The target is a DUF86 domain-containing protein from Alphaproteobacteria.

Target sequence: MTPLLSDPNDAAFVFEMHRSLEDIAALVADRVPQAFLSDRAKPHALATHFLTLGEAANRISRETWALYPQIEWQRIANLRHLIAHEYRKIDHAELWKIATTDAPGLARALPKPPPPADIL

Starting minibinder: MFSLKRLFLLVYRGTRDPKDQLRAYYAANGGDEDEIREAVENFDPDDPENARKVAEVRREIER

All structures and binding effects described here are computed predictions, and experiments might show something different.

## Round 1: Gly31 to Ser

Mutating Gly31 to Ser, in the loop between the binder's second and third helices, is predicted to stabilize the complex. Both residues make a backbone hydrogen bond to target Asn78, so the contacts do not explain the gain. Serine is less flexible than glycine and may steady the loop. The mutant becomes the template, the design on which further mutations are made.

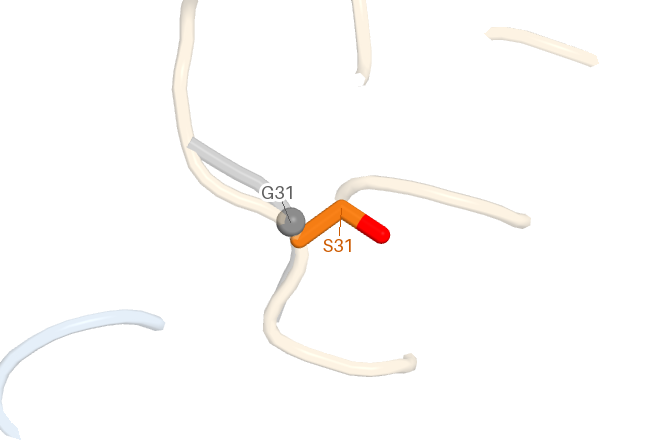
Gly31 to Ser, with the old side chain in gray and the new in orange; target residues, blue in these close-ups, are too distant to appear here. These views use one predicted model apiece and draw its polar contacts as dashes; some don't hold up in repeat predictions, and the text doesn't count them.

## Round 2: Glu33 to Asp

With Glu33 changed to Asp in its third helix, the binder is predicted to bind more tightly. Glutamate forms a salt bridge with target Arg80 and rests against target His81. Aspartate keeps the bridge and hydrogen-bonds to the histidine, which suggests that the shorter side chain places its carboxylate well for both partners. The mutation is kept.

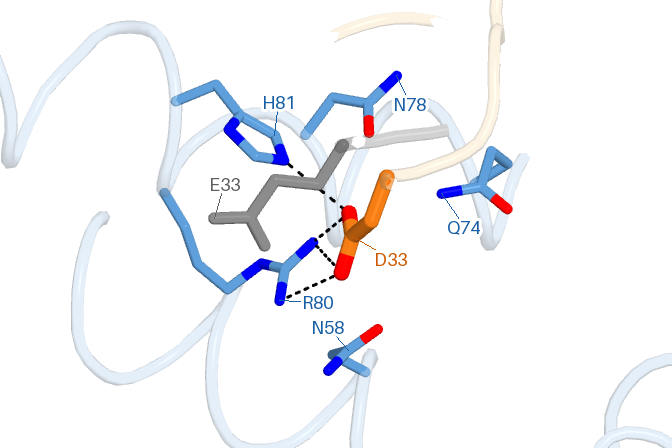
Glu33 to Asp, with target residues including Asn78, Arg80 and His81.

## Round 3: Arg23 to Met

Arg23 to Met, in the second helix, is predicted to be advantageous. Either side chain lies against target His81 and His85, but methionine may cover these rings without the cost of partly burying a charge. At the binder's N-terminus, Met1 also gains contact with target Gly105, and Phe2 gains backbone hydrogen bonds to target Glu72 and Arg75. Met23 joins the template.

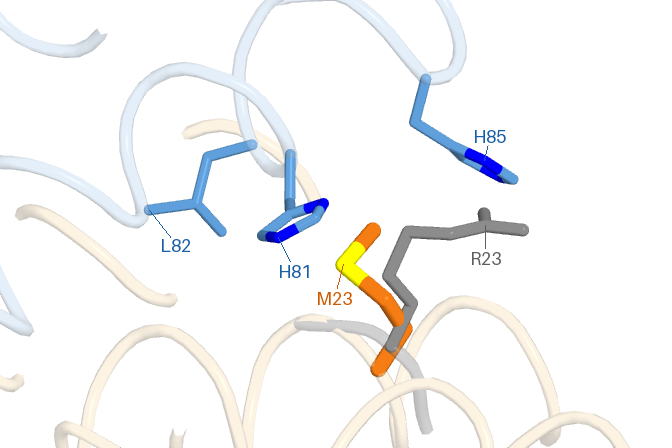
Arg23 to Met, beside target His81, Leu82 and His85.

## Round 4: Asp32 to Thr

The loop mutation Asp32 to Thr is predicted to be tolerated, leaving binding about the same. Both residues only graze target Gln74. Binder Phe2 loses its hydrogen bond to target Glu72, so that bond appears to matter little. The template retains Asp32.

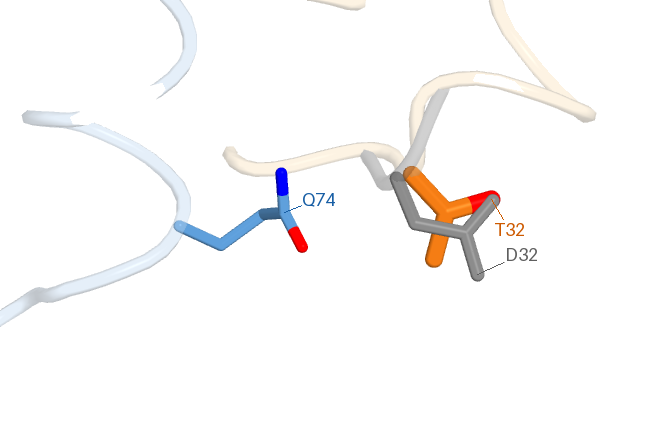
Asp32 to Thr, near target Gln74.

## Round 5: Ile36 to His

Ile36 to His, in the third helix, is predicted to destabilize the complex greatly. Both side chains sit against target His81, but a polar imidazole may be a poorer partner for that ring than a branched hydrocarbon. Farther away, binder Ser3 loses its backbone hydrogen bond to target Asp102 and binder Arg6 leaves target Thr101, although binder Asp20 gains a salt bridge with target Lys89. Ile36 stays.

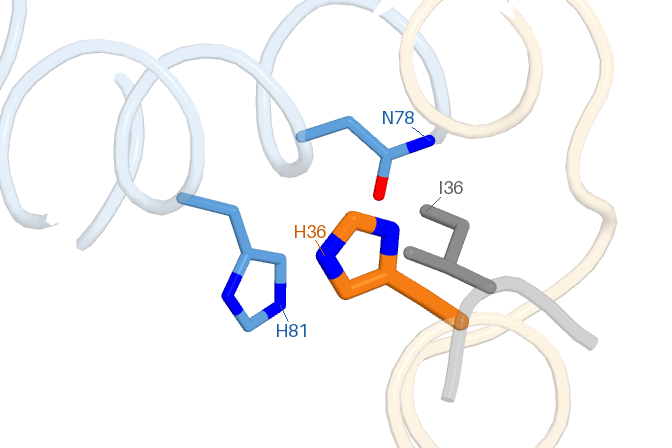
Ile36 to His, with target Asn78 and His81.

## Round 6: Ala28 to Asp

When Ala28 in the second helix is mutated to Asp, the design is predicted to bind more weakly. The backbone hydrogen bond to target Arg75 survives, and aspartate even adds a salt bridge to that residue. The cost may lie at the rearranged N-terminus, where binder Leu4 gains contacts but Met1 comes away from target Gly105 and Leu106. A new ion pair need not be a net gain, and the mutation is dropped.

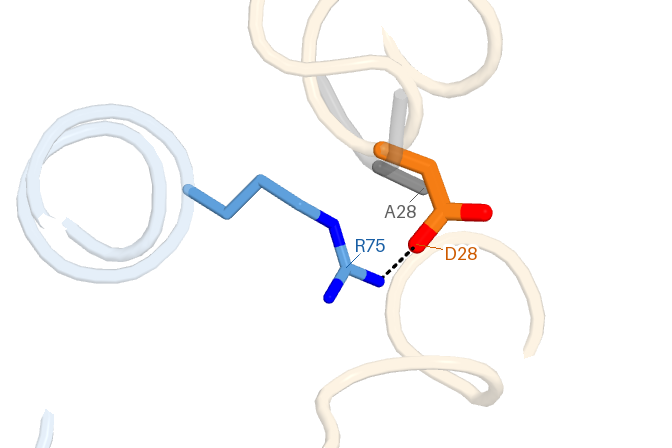
Ala28 to Asp, next to target Arg75.

## Round 7: Leu10 to Glu

Leu10 to Glu, in the first helix, is predicted to be severely damaging. Leucine nestles against target Glu94, Leu95 and Ile98, while its backbone hydrogen-bonds to that of target Asp91. Glutamate keeps only the Glu94 contact and brings a negative charge close to both target acids. Lost hydrophobic packing and charge repulsion probably act together. The template is unchanged.

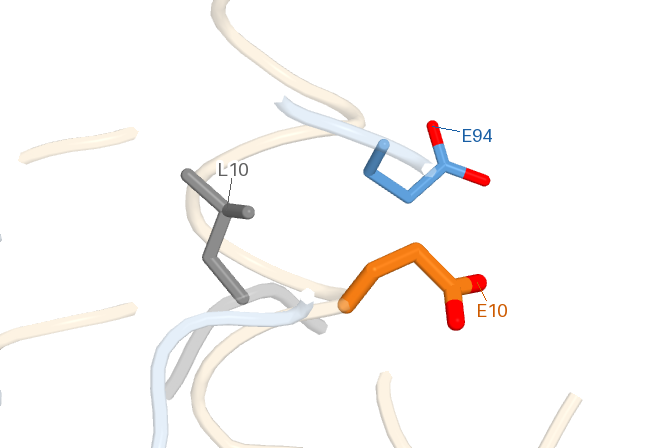
Leu10 to Glu near target Glu94, with the old binder superimposed on the new pose.

## Round 8: Leu10 to Pro

A binder carrying Leu10 to Pro is predicted to bind far more weakly. Proline touches target Glu94 but gives up Leu95, Ile98 and the backbone bond to Asp91. The same contacts are lost as with glutamate, now without added charge, which suggests they matter in themselves. Proline also lacks an amide hydrogen and may distort the helix. Leu10 is retained.

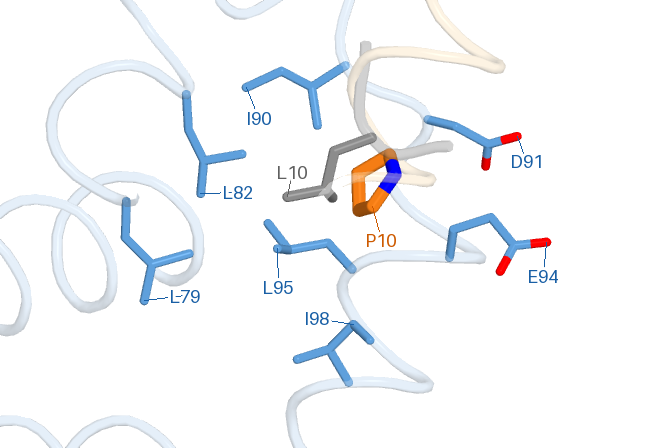
Leu10 to Pro, among target residues including Asp91, Glu94, Leu95 and Ile98.

## Round 9: Ala28 to Tyr

Changing Ala28 to Tyr is predicted to destabilize the complex. The backbone still bonds to target Arg75, and the ring adds no contact of its own. As with aspartate at this position, binder Met1 leaves target Gly105 and Leu106, so larger side chains here may disturb how the binder sits. The template keeps alanine.

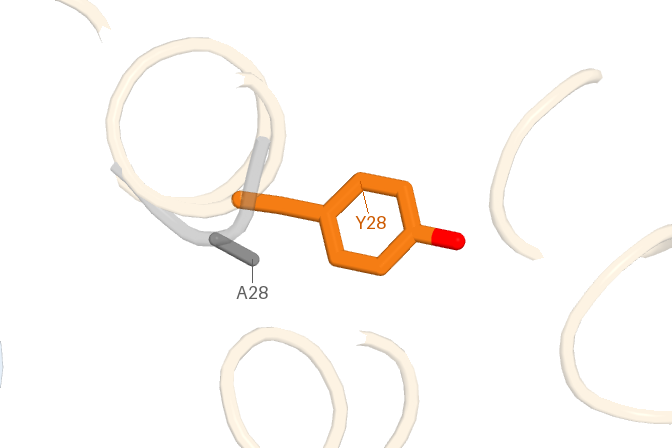
Ala28 to Tyr, with no target residue near enough to be shown.

## Round 10: Leu9 to Lys and Tyr12 to Phe

Together, Leu9 to Lys and Tyr12 to Phe in the first helix are predicted to be advantageous. Lysine lies against target Glu94, as leucine does, and its positive charge may suit that acidic neighbor, though no salt bridge appears. Neither aromatic residue at position 12 holds a lasting contact with the target. Elsewhere, binder Phe2, Leu4 and Leu10 gain contacts with target Leu79, Arg75 and Ile90, respectively, while binder Arg13 loses a salt bridge to target Asp91. This round cannot divide the credit, and both mutations enter the template.

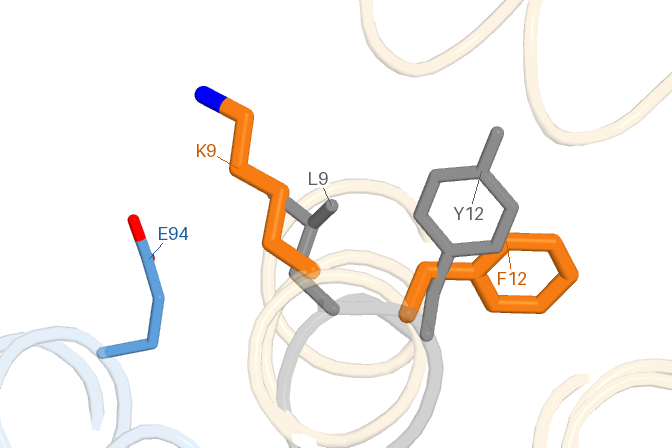
Leu9 to Lys and Tyr12 to Phe, with target Glu94.

## Round 11: Gly30 to Gln and Asp33 to His

Combining Gly30 to Gln with Asp33 to His is predicted to destabilize the complex sharply. In the loop, glutamine reaches target Gln74 and Arg75, which glycine only brushes, and hydrogen-bonds to the Arg75 backbone. Histidine keeps the hydrogen bond to target His81 but forfeits the salt bridge with Arg80. That loss is a plausible cause, though replacing a loop glycine could also add strain. Neither mutation is kept.

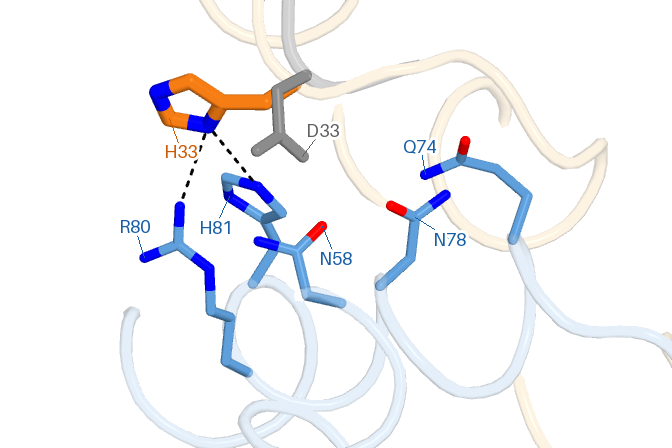
Asp33 to His, with target residues including Asn78, Arg80 and His81.

## Round 12: Ser3 to Asp and Lys9 to Leu

With Ser3 to Asp and Lys9 to Leu, the binder is predicted to bind much more weakly. Ser3, just before the first helix, makes a backbone hydrogen bond to target Asp102; aspartate loses it and only skims that residue and Arg75. Leucine still meets target Glu94, but without a complementary charge. Both mutations may contribute, and both are discarded.

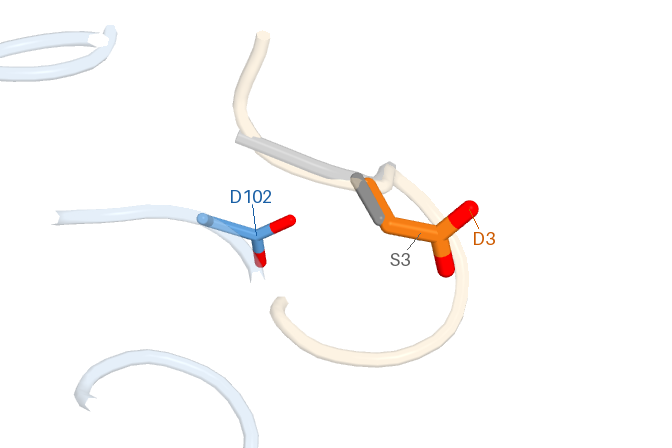
Ser3 to Asp, near target Asp102.

## Round 13: Ser3 to Gln

Ser3 to Gln is predicted to be highly damaging. Neutral glutamine loses the bond to target Asp102 just as aspartate does, and binder Leu10 again parts from target Ile98. Binder Phe2 also leaves target Phe50. Charge alone therefore seems an insufficient explanation: the small serine may be what lets this backbone approach the target. Ser3 remains.

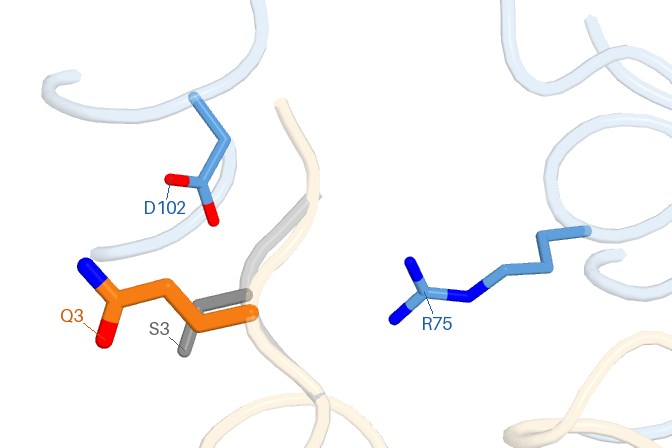
Ser3 to Gln, with target Arg75 and Asp102.

## Round 14: Leu10 to Arg and Asp33 to Tyr

Leu10 to Arg paired with Asp33 to Tyr is predicted to destabilize the complex severely. The binder cannot be placed reliably on the target, so its new contacts are unknown. The pair removes both the leucine that meets target Ile90, Leu95 and Ile98 and the carboxylate that engages target Arg80 and His81, presumably weakening two anchors at once. The template stands.

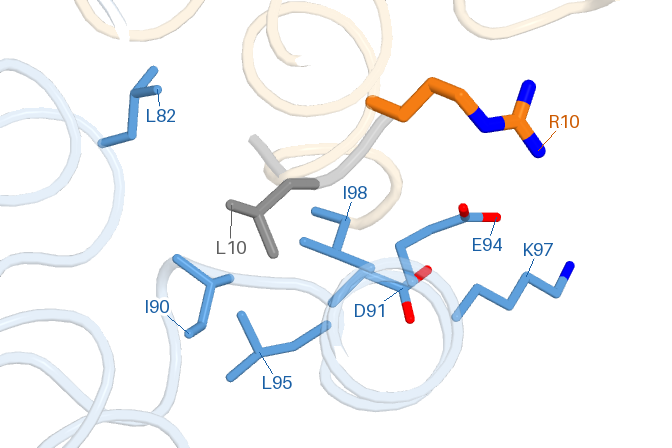
Leu10 to Arg, overlaid on the earlier design's pose, with target residues including Ile90, Leu95 and Ile98.

## Round 15: Ala24 to Thr and Ser31 to Asn

The double mutation Ala24 to Thr and Ser31 to Asn is predicted to be very damaging. Threonine, in the second helix, presses against target Leu82, which alanine scarcely reaches, and asparagine preserves the backbone bond to target Asn78. These contacts do not account for the result. Binder Asp20 now lies near the like-charged target Glu86, which may contribute, but neither mutation can be singled out. Both are set aside.

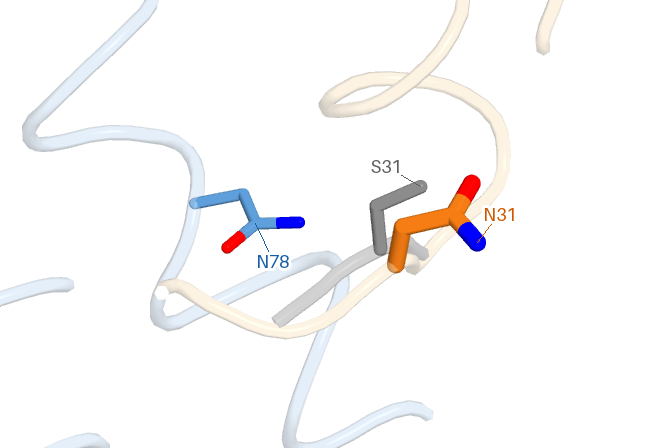
Ser31 to Asn, beside target Asn78.

## Round 16: Lys9 to Tyr and Asp32 to Ser

After Lys9 to Tyr and Asp32 to Ser, the design is predicted to bind far more weakly. Tyrosine loses the contact with target Glu94, while serine, like aspartate, stays at the fringe of target Gln74. The binder shifts on the target, and its Phe2 loses target Phe50, Leu79 and the backbone bond to Arg75. Since position 32 tolerates threonine, the tyrosine is the likelier cause, though it is not tested alone. The template is unchanged.

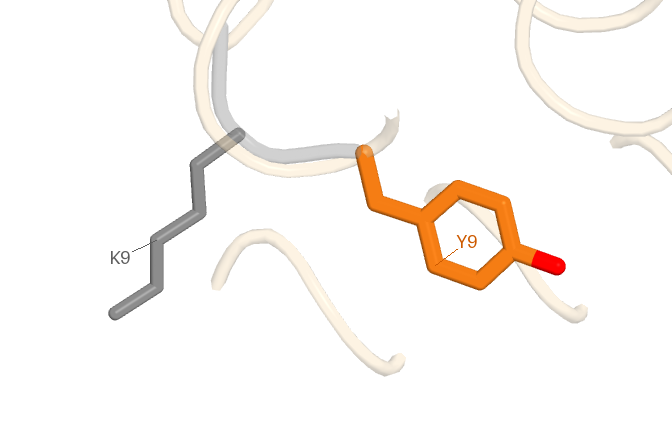
Lys9 to Tyr, with the old binder superimposed on the new pose and no target residue close enough to show.

## Round 17: Lys9 to Leu

On its own, Lys9 to Leu is predicted to destabilize the complex. Both residues touch target Glu94, but with leucine, binder Leu4 loses target Arg75 and binder Asp20 loses its salt bridge to target Lys89. Because Phe12 is still present, the comparison supports a benefit from lysine itself, probably through its charge. The penalty is smaller than in round 12, implying that Ser3 to Asp adds harm there. Lys9 stays.

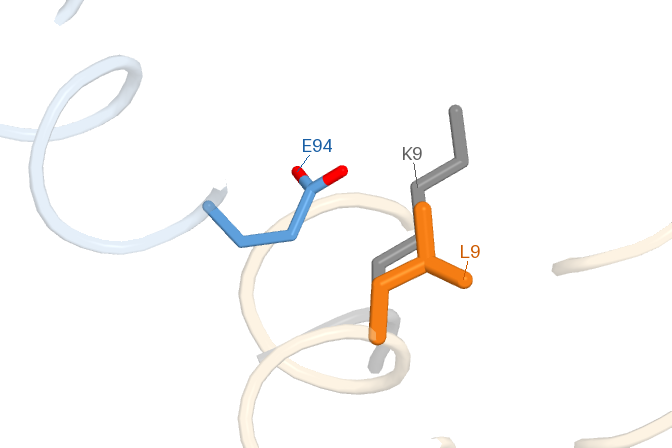
Lys9 to Leu, next to target Glu94.

## The final design

The best design is the template from round 10, carrying Leu9 to Lys, Tyr12 to Phe, Arg23 to Met, Gly31 to Ser and Glu33 to Asp. It is predicted to bind much more tightly than the starting design, and its interface is modelled with confidence.

Final sequence: MFSLKRLFKLVFRGTRDPKDQLMAYYAANGSDDDEIREAVENFDPDDPENARKVAEVRREIER

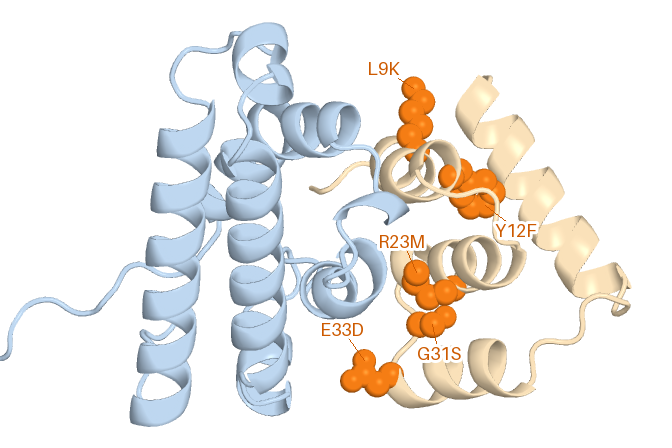
The whole final complex, with the target in pale blue, the binder in pale orange and side chains that differ from the start as orange spheres.

## What this target wants

The predictions favor hydrophobic anchors in and just before the binder's first helix. Phe2 lies among target Phe50, Leu79, Ile98 and Leu106; Leu7 and Val11 cover target Leu82; and Leu10 meets target Ile90, Leu95 and Ile98. Positive side chains complement the acids around this patch, with binder Lys9 and Arg13 at target Glu94 and binder Arg6 at target Asp102. Serine at position 3 preserves a backbone bond to that same aspartate.

Around target His81, the predictions favor nonpolar Met23 and Ile36, along with a short acid, Asp33, that also pairs with target Arg80. Small residues, binder Ala27, Ala28 and Ser31, supply backbone hydrogen bonds to target Arg75 and Asn78.

The predictions disfavor glutamate or proline at binder position 10, histidine at 36, larger side chains at 3 and 28, and loss of the positive charge at 9. Removing the acid at 33 also looks costly, although that evidence comes only from paired mutations.